Engineer: How does an antibody grip a patch that mixes exposed tryptophan, prolines and other greasy side chains with charges and bare backbone? Our target is thioredoxin from Rubinisphaera brasiliensis.

Target: MAVKHANDSTFSQAVLQSNVPVLVDFHADWCPPCRMMDSTVNEIADELGPNADVVKVNVDDAQETAASYGIRSIPTFAVVHNGQVQTQLTGVVPKDQLLTELQRFTTM

Starting antibody Fv: VH: QVQLQQPGAEVVKPGASVRLSCKASGYIFAGYGMNWVKQRPGQGLEWIGNIYPALDKVNHNEKFKSKATLTADTSSSTAYMQLSSLTSDDSAVYYCARASYYGEARVYWGQGTTLTVSS VL: DVQMTQSPASLSVSVGETVTITCRASENIKKILAWYQQKQGKSPQLLVYAASRLGAGVPSRFSGSGSGTQYSLKINSLQSEDFGSYYCQHYYKTPYTFGSGTKLEIK

A model of the two together, with the target as the first chain:
Amino acid sequence: MAVKHANDSTFSQAVLQSNVPVLVDFHADWCPPCRMMDSTVNEIADELGPNADVVKVNVDDAQETAASYGIRSIPTFAVVHNGQVQTQLTGVVPKDQLLTELQRFTTM
Amino acid sequence: QVQLQQPGAEVVKPGASVRLSCKASGYIFAGYGMNWVKQRPGQGLEWIGNIYPALDKVNHNEKFKSKATLTADTSSSTAYMQLSSLTSDDSAVYYCARASYYGEARVYWGQGTTLTVSS
Amino acid sequence: DVQMTQSPASLSVSVGETVTITCRASENIKKILAWYQQKQGKSPQLLVYAASRLGAGVPSRFSGSGSGTQYSLKINSLQSEDFGSYYCQHYYKTPYTFGSGTKLEIK
Repeated sequence: MAVKHANDSTFSQAVLQSNVPVLVDFHADWCPPCRMMDSTVNEIADELGPNADVVKVNVDDAQETAASYGIRSIPTFAVVHNGQVQTQLTGVVPKDQLLTELQRFTTM
Repeated sequence: QVQLQQPGAEVVKPGASVRLSCKASGYIFAGYGMNWVKQRPGQGLEWIGNIYPALDKVNHNEKFKSKATLTADTSSSTAYMQLSSLTSDDSAVYYCARASYYGEARVYWGQGTTLTVSS
Repeated sequence: DVQMTQSPASLSVSVGETVTITCRASENIKKILAWYQQKQGKSPQLLVYAASRLGAGVPSRFSGSGSGTQYSLKINSLQSEDFGSYYCQHYYKTPYTFGSGTKLEIK
């Protein structure tokens, strides 16, 4: 599946109302470690296909969402399932750790 | 509280190698890049490179690729820079630094290690 | 590599004056630029990131601006503690090069 994008107006539909677990990548274009994670999140989306969504949220376009999730540094990854945050990981995170956190919910 | 601790000084002979350390505390060490910066006496700042331990990723300034080797030990939260084939041009202060992006944005710096290459 | 041309190399100014320091990048760096202050014998300190955003705890008399290849740091109503050296740095793509620096001296 292709990586999706959300902002303050689309976040609820893309993430909170999703029928599958969602990996949320809070990022900005000016953030070098955020850009380093791009291939990782693309690979996760490809590997999990329709069983999960990957949604990028640019903090410059989603300031209310970032504030409500207490985002204090980027990149930050969140796993959301049934509208609830299950885990939140700050900094760069290796692919297998993100997969492990997300896959706990892919059979649901 | 984020802290980066570096030894204050090192004196070495030309032709030798040295390994400079940067011990980190107060954050998840592996999740952030550790940058190294050189400053010769009375001169400006030069970016040497960085390491992202969680990704096992090193980015080099080409100028320093053969001079500096960047490593990290996540069990001790310590980043290392080995400088080889030392000359007087390598005499400088070497800083480690970690950037924080968004929110309370800041860059955390070590105090710097003053390296003197002297016969 | 992206080259950073910083000017002026030095300034001698009085407390209360307004100072502007500039950096030009050899290519579009899309506002991915920081400014640092360094006082003698100390580590550098972040002033501005993303071209125009103040670092944590930085006084509002500092401001950054610019886009594309042209960037500026402005210090309004200079204070005696603002003496020191100033550096721009892009972090758009590796290597993350610094400008050559500006030494700010108080008359």

Analyst: It has to cover the greasy parts without stranding polar groups. The structures and outcomes here are a model's predictions, plausible but never measured. Numbering runs sequentially along each chain.

Engineer: Could heavy-chain Y101E with light-chain A50W tighten the modelled hold? Tyr101 touches the target's Trp30, Pro32, Pro33 and Ile74, and Ala50 meets Trp30.

Analyst: No, the predicted hold is looser. Glu101 touches only the target's Ser73 and loses a backbone hydrogen bond to Ile74, while Trp50 still meets Trp30. A carboxylate probably suits this nonpolar patch poorly, though either substitution could contribute.

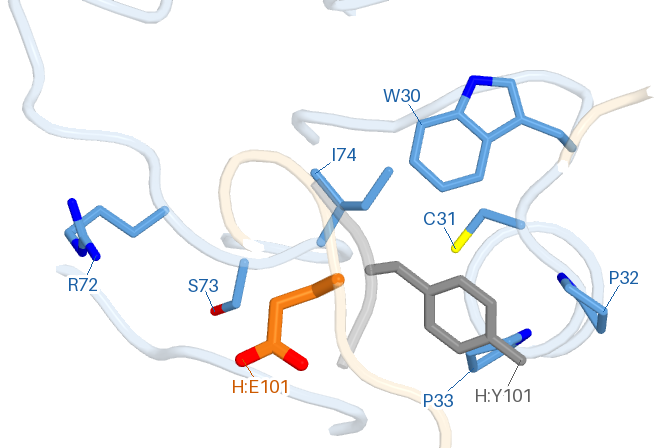
Heavy-chain Y101E, old side chain gray and new orange, with target residues including Trp30, Pro32 and Ile74 in blue. Only one of the repeated predictions is pictured each time, with dashes for its possible hydrogen bonds; the text counts only contacts that most of the models share.

Engineer: What's the verdict on heavy-chain Y102S with light-chain R53F? Tyr102 lies against the target's Val59, Ala66, Ile71, Ser73 and Ile74. Arg53 touches target Trp30 and salt-bridges to Asp60.

Analyst: Unfavorable, with much weaker predicted binding. The antibody docks differently, Ser102 grazing the target's Asn19 and Val20, and Phe53 meeting His81 and Phe105. Losing a ring and a salt bridge together may unseat it.

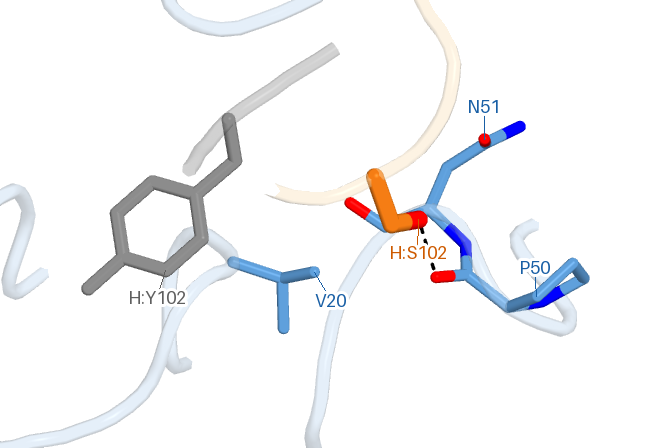
Heavy-chain Y102S, the old binder laid onto the new pose, with target Val20, Pro50 and Asn51.

Engineer: How does heavy-chain G31N with light-chain Y92R stack up? Gly31 hydrogen-bonds backbone to backbone with target Val92, and Tyr92's backbone bonds to target Arg35.

Analyst: Ahead in the predictions, so it becomes the baseline. Both bonds persist. Asn31 also touches the target's Gly91 and bonds to Thr90's backbone, and heavy-chain Glu104 gains a salt bridge to target Arg72. These gains may outweigh placing Arg92 near positive Arg35.

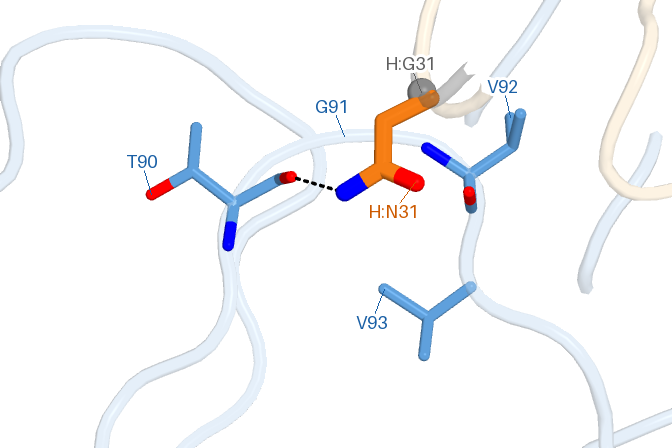
Heavy-chain G31N with target Thr90, Gly91 and Val92.

Engineer: Would heavy-chain S100Y with light-chain R53S hurt the computed grip? Ser100 only brushes target Ser73, while Arg53 holds target Trp30 and Asp60.

Analyst: Yes, predicted binding weakens sharply. No reliable pose emerges, so contacts can't explain it. Crowding by Tyr100 and loss of Arg53's salt bridge are both plausible.

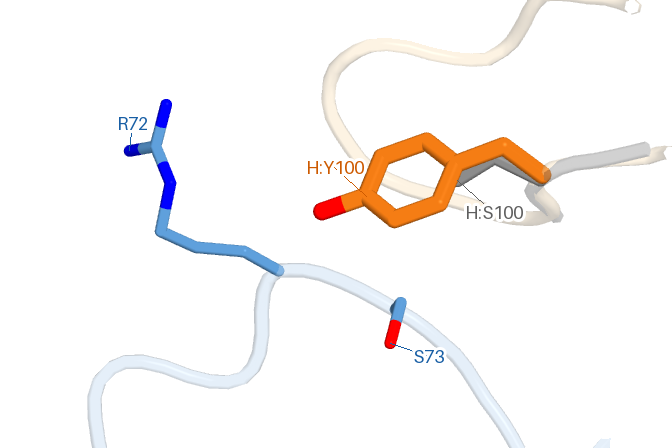
Heavy-chain S100Y with target Arg72 and Ser73.

Engineer: Would heavy-chain Y32R with light-chain Y96F be expected to raise or lower predicted binding? Tyr32 rests on target Gly91, and Tyr96 grazes target Pro32.

Analyst: Lower it greatly, the model suggests, again without a trustworthy pose. Glycine leaves backbone exposed for a flat ring to cover, which arginine may do poorly, but Tyr96's hydroxyl could matter too.

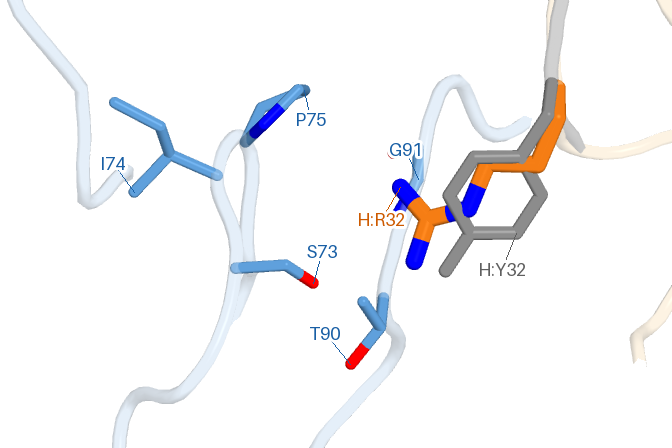
Heavy-chain Y32R, the variant laid onto the earlier design's pose, with target Ile74, Thr90 and Gly91.

Engineer: Could heavy-chain Y102F with light-chain Y49F give a tighter modelled hold? Tyr102 occupies the target's patch between Val59 and Ile74, and framework Tyr49 touches target Trp30.

Analyst: No, the predicted hold stays similar, and the baseline stands. Both phenylalanines keep the tyrosines' contacts, suggesting that neither hydroxyl contributes much.

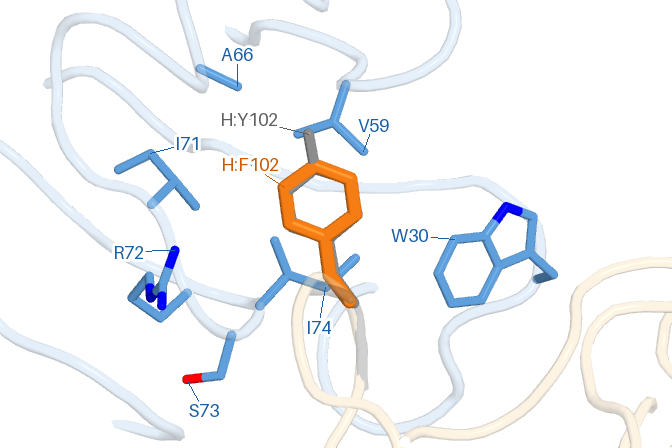
Heavy-chain Y102F with target Val59, Ala66, Ile71 and Ile74.

Engineer: What's the verdict on heavy-chain N31Y and S100L? Asn31 engages the target's Thr90, Gly91 and Val92, and Ser100 skims target Ser73.

Analyst: Strongly unfavorable for predicted binding. Tyr31 gives up the Thr90 bond but reaches the target's Val93 and Pro94 and hydrogen-bonds to Gln97. Leu100 touches target Trp30. The contacts don't explain the drop, though leucine might strain the heavy-chain CDR3 loop.

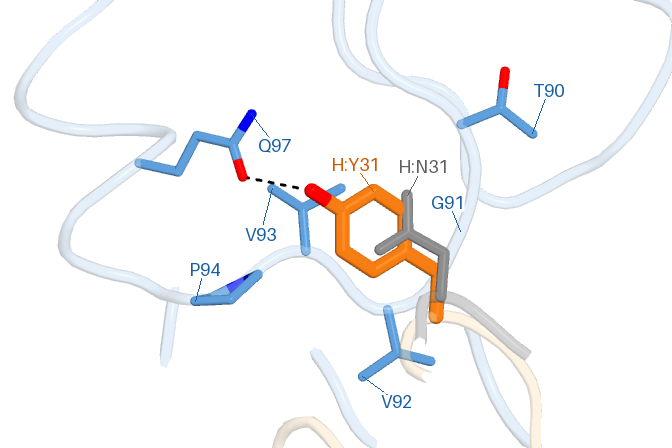
Heavy-chain N31Y with target Gly91, Val93, Pro94 and Gln97.

Engineer: How does heavy-chain N31Y compare when paired with light-chain Y91R? Asn31 has those same contacts, and Tyr91 leans on target Pro32.

Analyst: It comes out ahead in the model and becomes the baseline. Tyr31 spans the target's Gly91 through Pro94 and bonds to Gln97. Arg91 keeps the Pro32 contact and adds a backbone bond to target Arg35, while light-chain Arg92 no longer sits close to that charge. Neither substitution earns sole credit, but Leu100 now looks like the previous variant's problem.

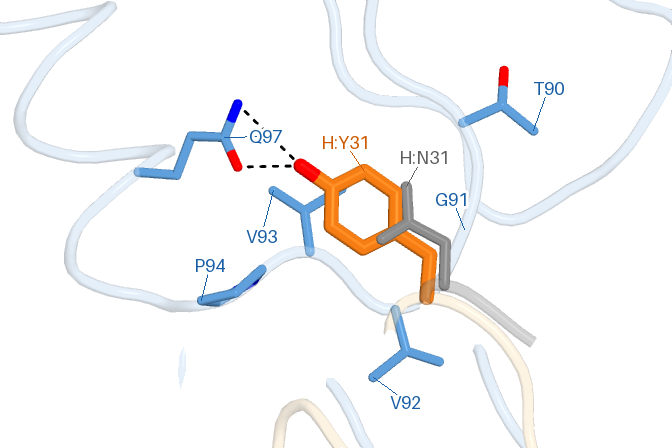
Heavy-chain N31Y with target Val92, Val93, Pro94 and Gln97.

Engineer: Would heavy-chain Y101F and G103E hurt the computed grip? Tyr101 covers the target's Trp30 through Pro33 and Ile74, with backbone bonds to Ser73 and Ile74. Gly103 hardly reaches target Arg72.

Analyst: No, predicted binding holds steady, so neither is kept. Phe101 retains both bonds and most of the packing, suggesting the ring is what counts. Glu103 lies against Arg72 and bonds to its backbone, without a salt bridge.

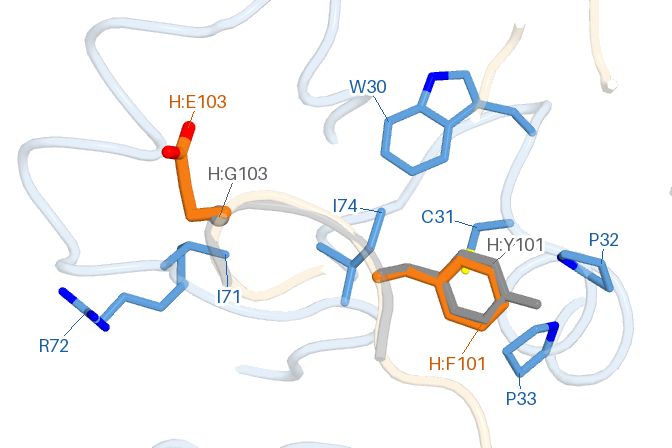
Heavy-chain Y101F and G103E with target Trp30, Pro32, Pro33 and Arg72.

Engineer: Would heavy-chain Y31N with light-chain R91F raise or lower predicted binding? Tyr31 covers the target's Gly91 through Pro94, and Arg91 engages target Pro32 and Arg35.

Analyst: Neither is expected, and the baseline stays. Asn31 trades tyrosine's longer reach for the bond to target Thr90, and Phe91 keeps both of arginine's contacts. So neither Tyr31 nor Arg91's charge seems indispensable.

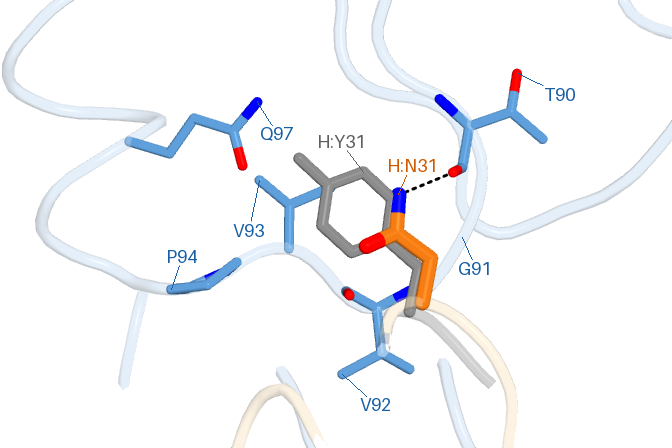
Heavy-chain Y31N with target Thr90, Gly91, Pro94 and Gln97.

Engineer: Could light-chain Y49H and R92I tighten the predicted hold? Tyr49 touches target Trp30, and Arg92's backbone bonds to target Arg35.

Analyst: No, the modelled hold is similar, so the baseline remains. His49 still offers Trp30 a flat ring, and Ile92 keeps the bond, which needs no particular side chain.

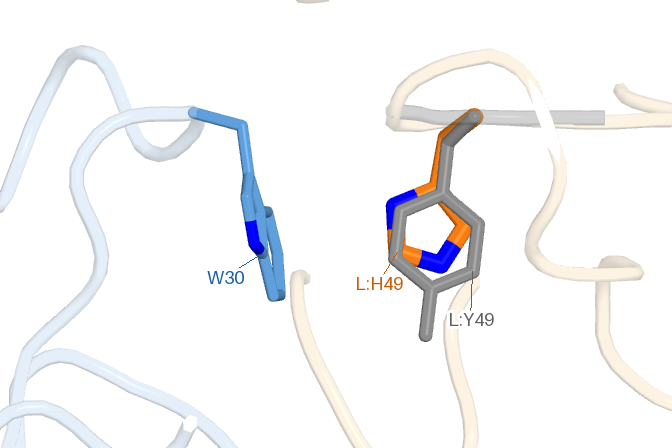
Light-chain Y49H with target Trp30.

Engineer: What's the verdict on heavy-chain G103K and E104D? Gly103 just grazes target Arg72, while Glu104 makes a salt bridge and a backbone bond with it.

Analyst: Favorable, with stronger predicted binding, and both enter the baseline. Lys103 lies along Arg72 and bonds to its backbone. Asp104 keeps both interactions and adds packing. Since Glu103 made similar contacts without a gain, the shorter acid may be drawing the loop closer, but the pair isn't separated.

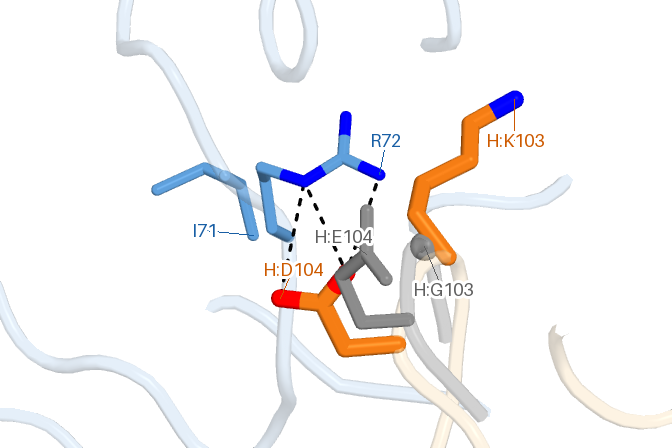
Heavy-chain E104D and G103K with target Ile71 and Arg72.

Engineer: How do heavy-chain S100F and D104E stack up? Ser100 lightly touches target Ser73, and Asp104 clasps target Arg72.

Analyst: Far behind in predicted binding. Phe100 presses against Ser73, and Glu104 keeps the salt bridge but loses the backbone bond. Earlier baselines tolerated Glu104, and every variant enlarging Ser100 has fared badly, so I suspect bulk there distorts the loop.

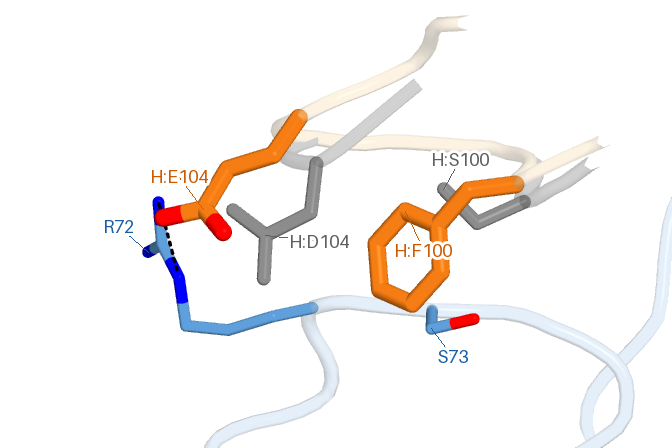
Heavy-chain D104E and S100F with target Arg72 and Ser73.

Engineer: Would heavy-chain Y102V with light-chain Y96F hurt the modelled grip? Tyr102 now touches the target's Trp30, Val59 and Ile71 through Ile74, and Tyr96 skims target Pro32.

Analyst: Yes, the predicted loss is large. Val102 reaches only the target's Arg72 and Ser73, and neighboring backbone bonds disappear. Valine is probably too short for this patch. Phe96 does contact Pro32, but it appears in two poor variants and can't be cleared.

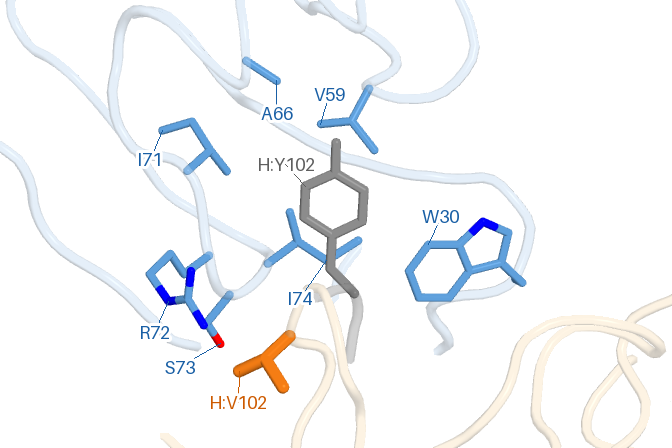
Heavy-chain Y102V with target Trp30, Val59, Ile71 and Ile74.

Engineer: Would heavy-chain Y52D with light-chain Y49L raise or lower computed binding? Tyr52 covers the target's Pro33, Met36 and Val92, and Tyr49 meets target Trp30.

Analyst: Lower it considerably, by prediction. The pose shifts, and neither new residue keeps a stable contact. Aspartate probably suits that greasy surface poorly, and leucine lacks the flat face that tyrosine, phenylalanine and histidine offer Trp30.

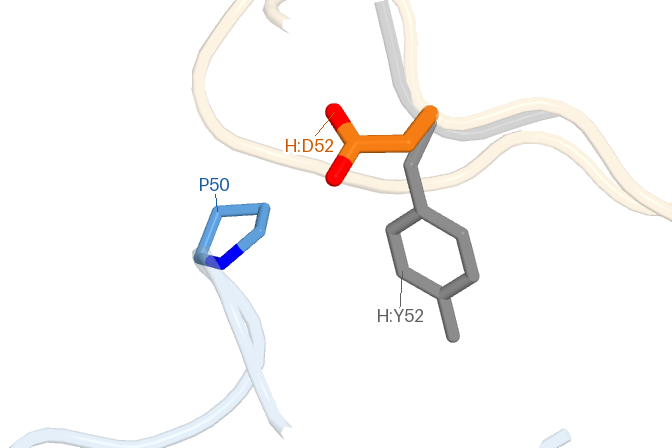
Heavy-chain Y52D, the old binder laid onto the new pose, with target Pro50.

Engineer: Which design is best overall?

Analyst: The one carrying heavy-chain G31Y, G103K and E104D with light-chain Y91R and Y92R. It is predicted to bind far better than the start, with a confidently modelled interface.

Its sequence: VH: QVQLQQPGAEVVKPGASVRLSCKASGYIFAYYGMNWVKQRPGQGLEWIGNIYPALDKVNHNEKFKSKATLTADTSSSTAYMQLSSLTSDDSAVYYCARASYYKDARVYWGQGTTLTVSS VL: DVQMTQSPASLSVSVGETVTITCRASENIKKILAWYQQKQGKSPQLLVYAASRLGAGVPSRFSGSGSGTQYSLKINSLQSEDFGSYYCQHRRKTPYTFGSGTKLEIK

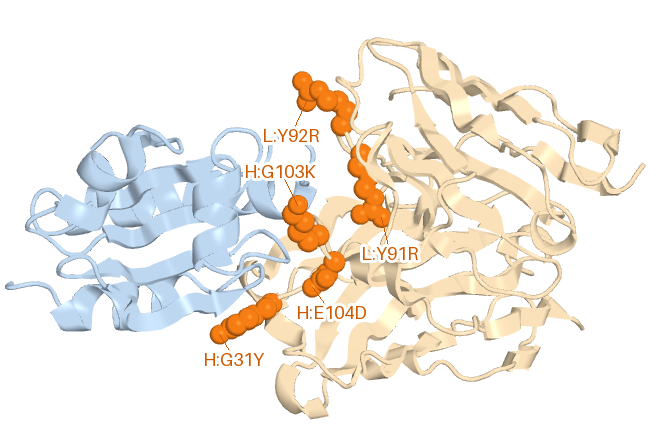
The whole final complex, target pale blue and binder pale orange, with side chains that differ from the start as orange spheres.

Engineer: What does this target want from a binder?

Analyst: The predictions favor aromatic rings on its nonpolar patches: tyrosine or phenylalanine at heavy-chain 101 and 102 for the surface around target Trp30, Pro32 and Ile74, heavy-chain Tyr52 over target Pro33 and Met36, and a ring at light-chain 49 against Trp30. At the edges they favor heavy-chain Lys103 with Asp104 on target Arg72, light-chain Arg53 opposite target Asp60, and tyrosine or asparagine at heavy-chain 31 beside target Val92. Light-chain 91 and 92 bond through their backbones and accept varied side chains.

They disfavor bulk at heavy-chain 100 and small or charged replacements for the central rings, and suggest leaving heavy-chain Tyr32 and light-chain Tyr96 alone. Every variant pairs two substitutions, so each single-position preference remains an inference.